# Shaping a minibinder for a bacterial CheW-like domain

The target is a bacterial CheW-like domain-containing protein.

Target sequence: MSAAFQVKKQTTEQLTTFYVDGDLFGIEVMKVQEVAGRPNLFEVPLAPRFVKGLVNLRGQIATAIELREIYAKPEKQDQNQMSVICKIDGNLVSLIVDSIGDVVEVNSSDFEVVPDTIPPQVRRFIKGIYKMNGTLLSVLDLEALAKELSPANETTTNLNN

Starting binder: MTLDELMEAFKKLQKELKKSGNKELKSRFAKLSQRLYEAEDVTDEFIEEMFREVKKIEEELNQ

The predicted pose of the binder on its target:
Amino acid sequence: MSAAFQVKKQTTEQLTTFYVDGDLFGIEVMKVQEVAGRPNLFEVPLAPRFVKGLVNLRGQIATAIELREIYAKPEKQDQNQMSVICKIDGNLVSLIVDSIGDVVEVNSSDFEVVPDTIPPQVRRFIKGIYKMNGTLLSVLDLEALAKELSPANETTTNLNN
Amino acid sequence: MTLDELMEAFKKLQKELKKSGNKELKSRFAKLSQRLYEAEDVTDEFIEEMFREVKKIEEELNQ
């Protein structure tokens, strides 16, 4: 007799959320080291467009990423922008966002794969979505973002010498 | 010297180079900035070396 068991239990996650041009994004709360104001940064010549610059965070260099550039949104020069600081594969990253949202609790059974209607250029940085009360919460893929920041592929050819 | 002081030196030299139009020094500065971007460990020795390179470019700019 196949009992009326549910195949899997629901699990919950907490996400730090933030807004970019009115769109809601999130990352796992455990991956956030801190939230800070708009960073004072050094803009690196010839960096990828979405790399806004470098920030000193207590003696460590962090790479500042302008999320508006990743999503092809109009540039915003607003001192009210915020920074979400994460560590990804040993690299310190400062995500520049428009504003901080609530920490939300989500149920893993509600997680959906990112729709194919989202352009691939944007979709590759999204792990999936949650549909929340008439809005989408897109979960960022921090590892995919980190790969776009690493210049090591070009510089590691020197190791073959 | 602190990393804050080094980064301020980078920002200051960047402004000076934009005014000068010196393409060779701009190129050297871009390569130096790339080393800062690629840094995995920021040691006191690294900071001192980078600062010496900034000063070299600055001195050549002012000749």

Every structure and binding outcome here comes from computation, and none has been measured.

## The second helix and the target's Pro45 loop

Is the binder's Gln34His variant worth pursuing? Yes, it is predicted to bind better. On the second helix, Gln34 only grazes the target's Pro151, whereas histidine rests against target Val44 and hydrogen-bonds to the backbone of Pro45. A ring that can both pack and donate a hydrogen bond seems to suit this loop. The variant becomes the parent, the best design so far, on which further swaps are made.

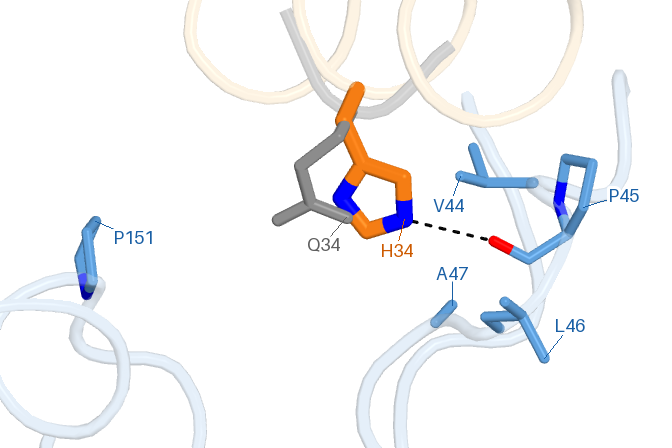
Gln34His near target Val44, Pro45 and Pro151, with the old side chain gray, the new one orange and target residues blue. The close-ups each come from a single predicted structure, whose polar contacts are dashed; the text goes by what most predictions agree on, which may be fewer bonds.

## Around the target's Phe42 and along the rim

Does predicted binding drop with Phe10Tyr? Yes, steeply. In the parent, Phe10 on the first helix lies against the target's Phe42, but the variant cannot be placed reliably on the target. Tyrosine adds only a hydroxyl, so this aromatic contact may lack the room or the polar partner that the group needs.

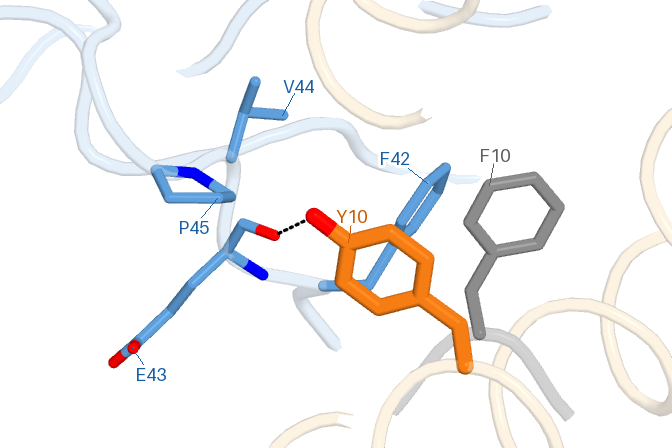
Phe10Tyr beside target Phe42 and Pro45.

Is the variant with Glu8Ile and Lys11Asn worse at binding than the parent? Yes, far worse in the model. Both original residues hydrogen-bond to the target's Asn40. Ile8 finds no lasting partner, while Asn11 still touches target Phe42 but bonds to the backbone of Leu41 instead. Losing both links to Asn40 is a plausible cause, though the swaps cannot be judged separately.

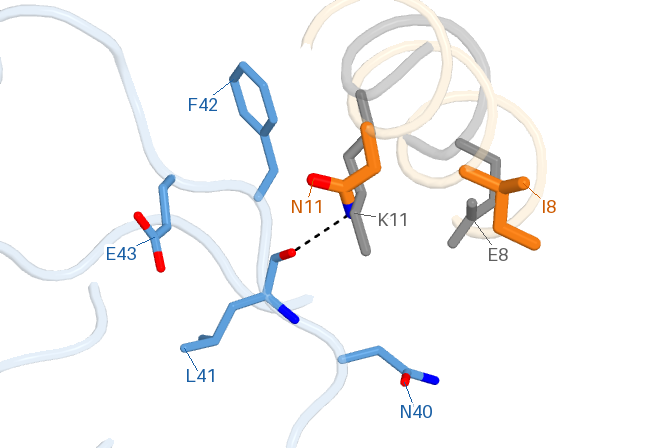
Glu8Ile and Lys11Asn near target Asn40, Leu41 and Phe42.

Which way does predicted affinity move with Glu8Gln and Leu36Gln? Sharply downward. The parent's Glu8 bonds to target Asn40, and its Leu36 nestles among target Phe42, Leu54 and Ile61. The variant has no trustworthy bound arrangement. A polar amide probably sits poorly in that oily patch, although the lost charge at position 8 may also matter.

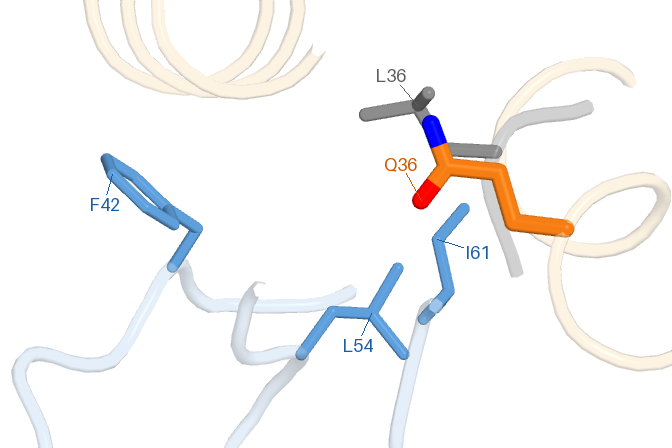
Leu36Gln among target Phe42, Leu54 and Ile61.

Is Glu38Gln worth pursuing? Not for binding, which is predicted to stay about the same. Glu38, on the second helix, has no steady target contact in the parent, and glutamine merely brushes target Pro151. Removing a charge at this rim position apparently changes little, and the parent stays.

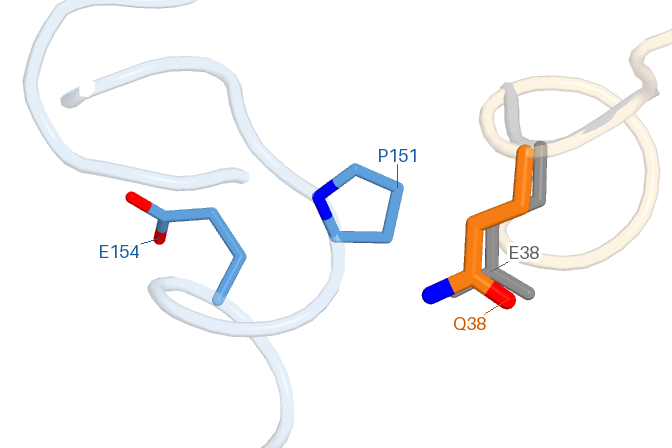
Glu38Gln near target Pro151 and Glu154.

Judge the variant with Asp4Thr and Phe29Leu: does binding drop? Yes, the computed drop is large. In the parent, Asp4 hydrogen-bonds to target Asn56, and Phe29 leans on target Phe42 and Pro45. Threonine might miss the bond, and leucine lacks a broad aromatic face, but the variant's placement is too uncertain to confirm either idea.

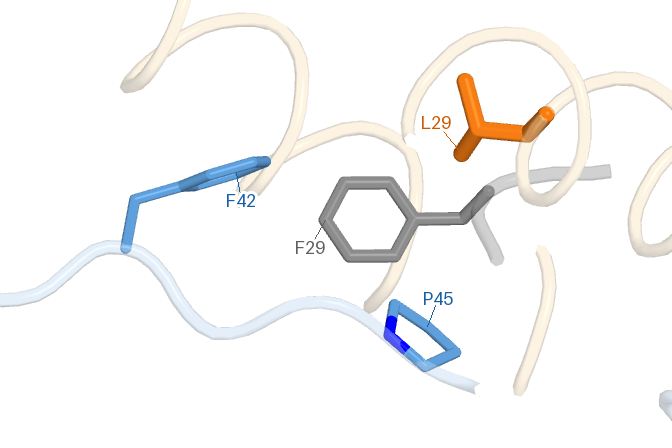
Phe29Leu beside target Phe42 and Pro45.

## Along the first helix

Does Lys11Glu bind worse than the parent? Yes, it is predicted to be much worse. Lys11 hydrogen-bonds to target Asn40 and lies along Leu41 and Phe42, and glutamate keeps only the Phe42 contact. The second helix loosens too: binder Phe29 and Ser33 lose their packing against target Pro45, and binder His34 loses its packing against Val44. Lysine's long chain and donor tip may help seat the whole binder.

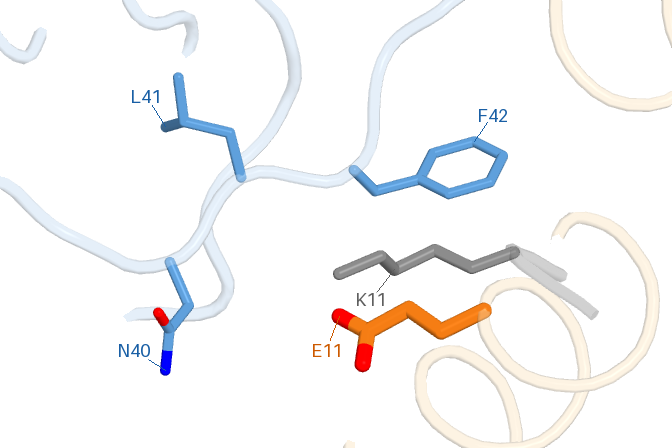
Lys11Glu near target Asn40, Leu41 and Phe42.

Where does modelled affinity go with Lys11His? Far downward. No dependable complex emerges, so histidine's contacts are unknown. Being shorter and stiffer, it may be unable to reach target Asn40 while lying along Leu41 and Phe42. Asparagine and glutamate also lack lysine's reach and firm positive charge.

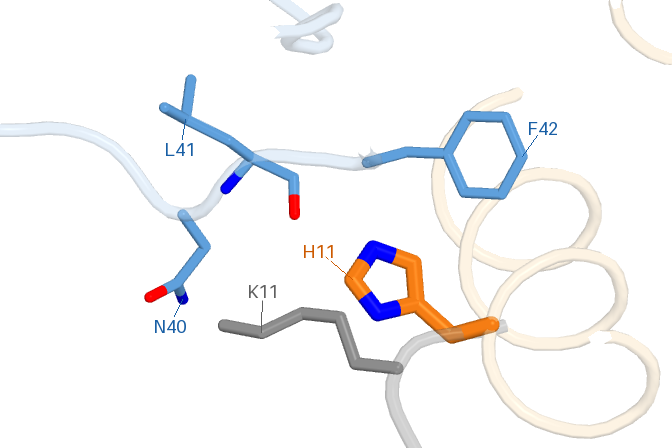
Lys11His beside target Asn40, Leu41 and Phe42.

Is Leu3Lys a swap to pursue? No, it is expected to bind far more weakly. Near the start of the helix, Leu3 fits against the target's Asn56, Gly59 and Ile61. With lysine, the model finds no convincing fit, perhaps because a charged group would have to shed water at a site with no acidic partner among those residues.

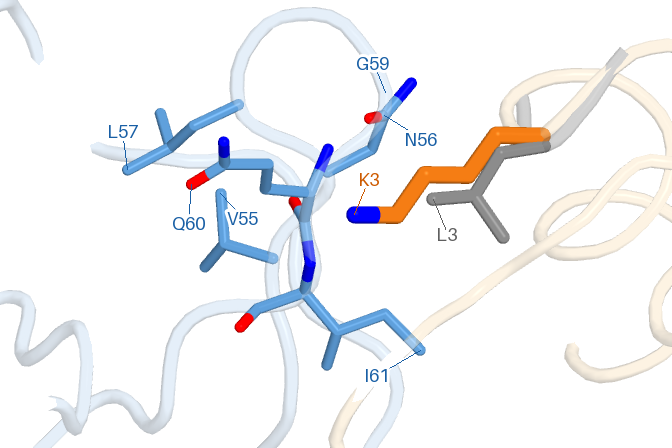
Leu3Lys laid onto the parent's pose, near target Asn56, Gly59 and Ile61.

Consider Gln14Pro: does binding fall? Yes, the prediction falls heavily. Gln14 hydrogen-bonds to the backbone of target Glu43. Proline cannot donate such a bond and also tends to disrupt helices. Either could explain why the variant has no well-defined position on the target.

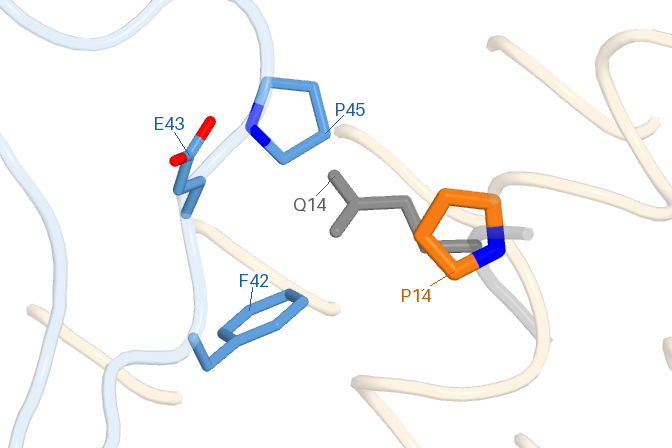
Gln14Pro laid onto the parent's pose, near target Phe42, Glu43 and Pro45.

## The target's loop from Pro45 to Val51

Is the variant with Ala30Val and Glu38Arg worse at binding than the parent? No, it is predicted to be better. On the second helix, Ala30 touches only target Pro45, while the larger valine also reaches Leu46. Binder His34 gains a hydrogen bond to the Leu46 backbone as well. Arg38, like the glutamate before it, has no steady contact here. The added packing is a likely contributor, but the charge reversal could also help. Both swaps pass into the new parent.

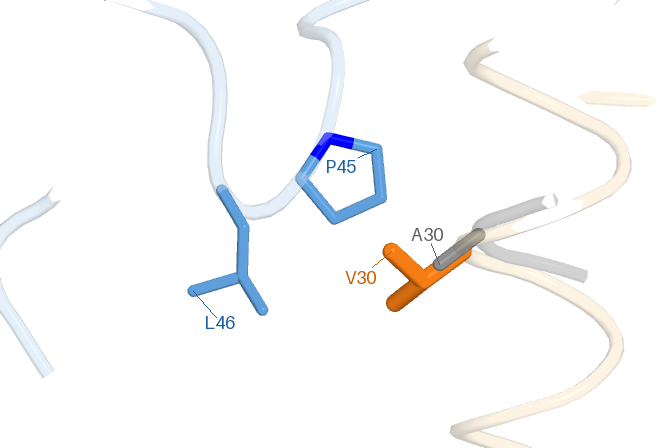
Ala30Val beside target Pro45 and Leu46.

Which direction does computed affinity take with Tyr37Trp? Upward. Tyr37, also on the second helix, rests on the target's Pro48 and Leu54. Tryptophan keeps both, extends to Ala47, Val51 and Thr63, and hydrogen-bonds to Thr63. Its larger ring appears to fill this mostly nonpolar site better while offering an NH to the threonine.

The gain comes despite the loss of the hydrogen bonds from binder Glu8 to target Asn40 and from binder His34 to target Leu46, which suggests that neither is essential. Trp37 is carried forward.

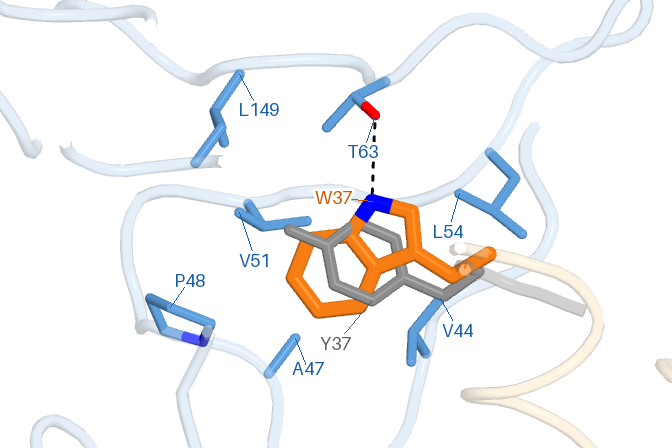
Tyr37Trp among target Ala47, Pro48, Val51, Leu54 and Thr63.

## The target's Asn56 strand and Glu43 loop

Is the variant with Met7His and Gln14Lys worth pursuing? No, its predicted binding is far worse. On the parent's first helix, Met7 lies along target Leu54, Val55 and Asn56, and Gln14 bonds to the backbone of target Glu43. The variant yields no reliable pose. A rigid, polar ring may follow the strand less well than flexible methionine, and lysine may be a poor substitute for the amide, but their effects are not separated.

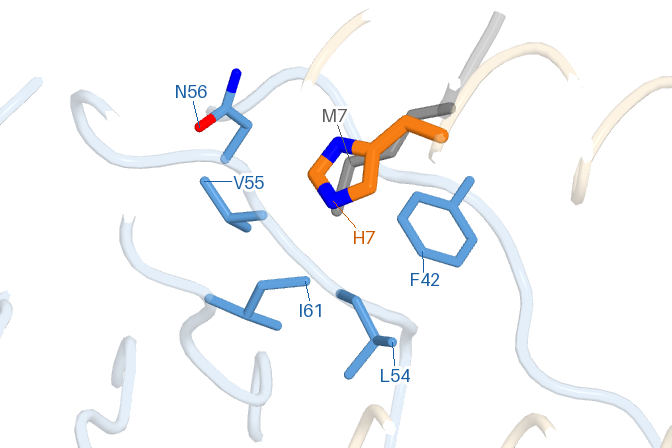
Met7His near target Leu54, Val55 and Asn56.

Judge Gln14Asn together with His34Trp: does binding drop? Yes, it drops in the model. The shorter Asn14 loses the bond to the target's Glu43 backbone and only skims Phe42, Glu43 and Pro45. Trp34 preserves histidine's contacts with target Val44 and the Pro45 backbone, and adds one with Glu154. The lost bond is a reasonable suspect, though tryptophan's bulk could carry its own cost.

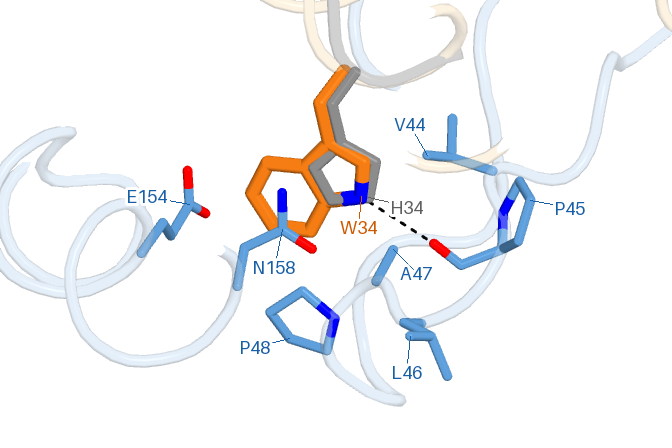
His34Trp near target Val44, Pro45 and Glu154.

Is Asp4Ile a weaker binder than the parent? Yes, it is predicted to be much weaker. Isoleucine's side chain cannot replace the hydrogen bond from Asp4 to target Asn56, and the variant's position on the target is unresolved. This lone swap suggests that the aspartate matters in its own right, probably through that bond.

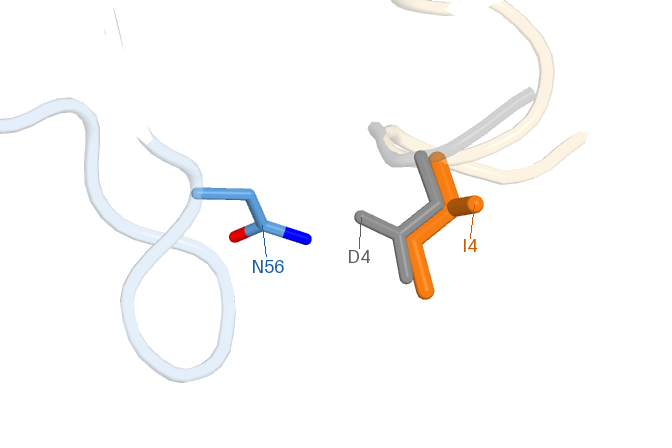
Asp4Ile laid onto the parent's pose, beside target Asn56.

Which way does expected affinity move with Asp4Thr and Phe29Ile? A long way down. The swaps alter the binder residues that meet target Asn56, Phe42 and Pro45, and no credible complex remains to inspect. Both variants with an aliphatic residue at position 29 also carry Asp4Thr, so neither shows that the aromatic ring is required.

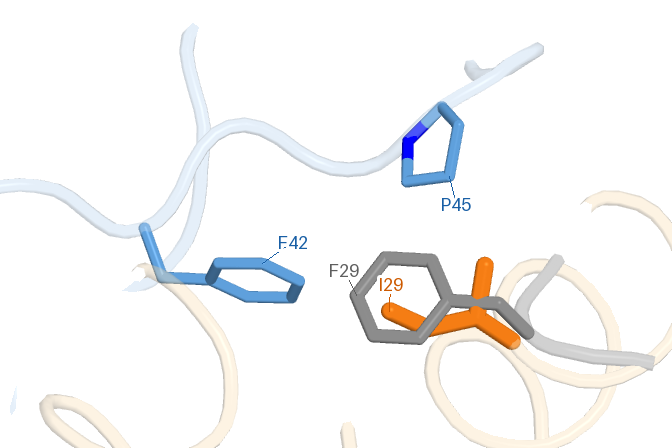
Phe29Ile laid onto the parent's pose, beside target Phe42 and Pro45.

## The whole interface

The best design combines Ala30Val, Gln34His, Tyr37Trp and Glu38Arg. It is predicted to bind far better than the starting binder, with a confidently modelled interface. In this complex, binder Arg38 forms a salt bridge with target Glu154, a contact not seen when that swap first appears.

Final binder: MTLDELMEAFKKLQKELKKSGNKELKSRFVKLSHRLWRAEDVTDEFIEEMFREVKKIEEELNQ

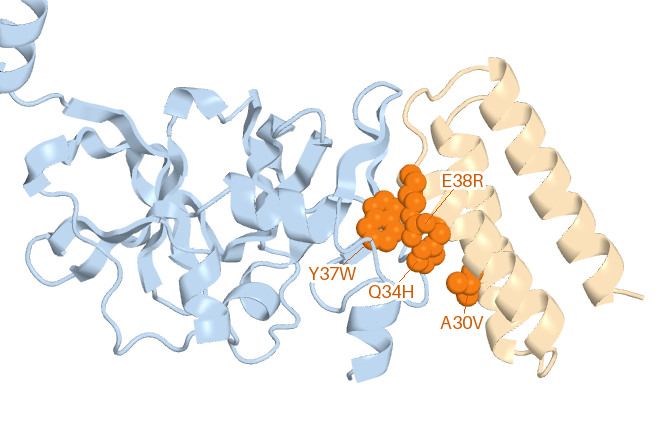
The final complex, with the target pale blue, the binder pale orange and the side chains that differ from the start shown as orange spheres.

The predictions favor a nonpolar center, with binder Phe10, Phe29 and Leu36, joined by the small Ser33, gathered around target Phe42. Binder Leu3, Met7, Leu36 and Val42 cover the target's surface from Leu54 to Ile61. Around that center, they favor keeping polar side chains of suitable reach: binder Asp4 for target Asn56, Lys11 for Asn40, and Gln14 for the Glu43 backbone.

The predicted gains lie on the second helix. They favor histidine at 34 against target Val44 and Pro45, tryptophan at 37 reaching target Thr63, and valine at 30 with arginine at 38, a pair tested only together.

The same predictions argue against adding a hydroxyl at binder position 10, a positive charge at 3, a nonpolar residue at 4 or proline at 14, and against replacing Lys11. Polar swaps at 7 and 36 also look risky, although that evidence comes only from paired changes.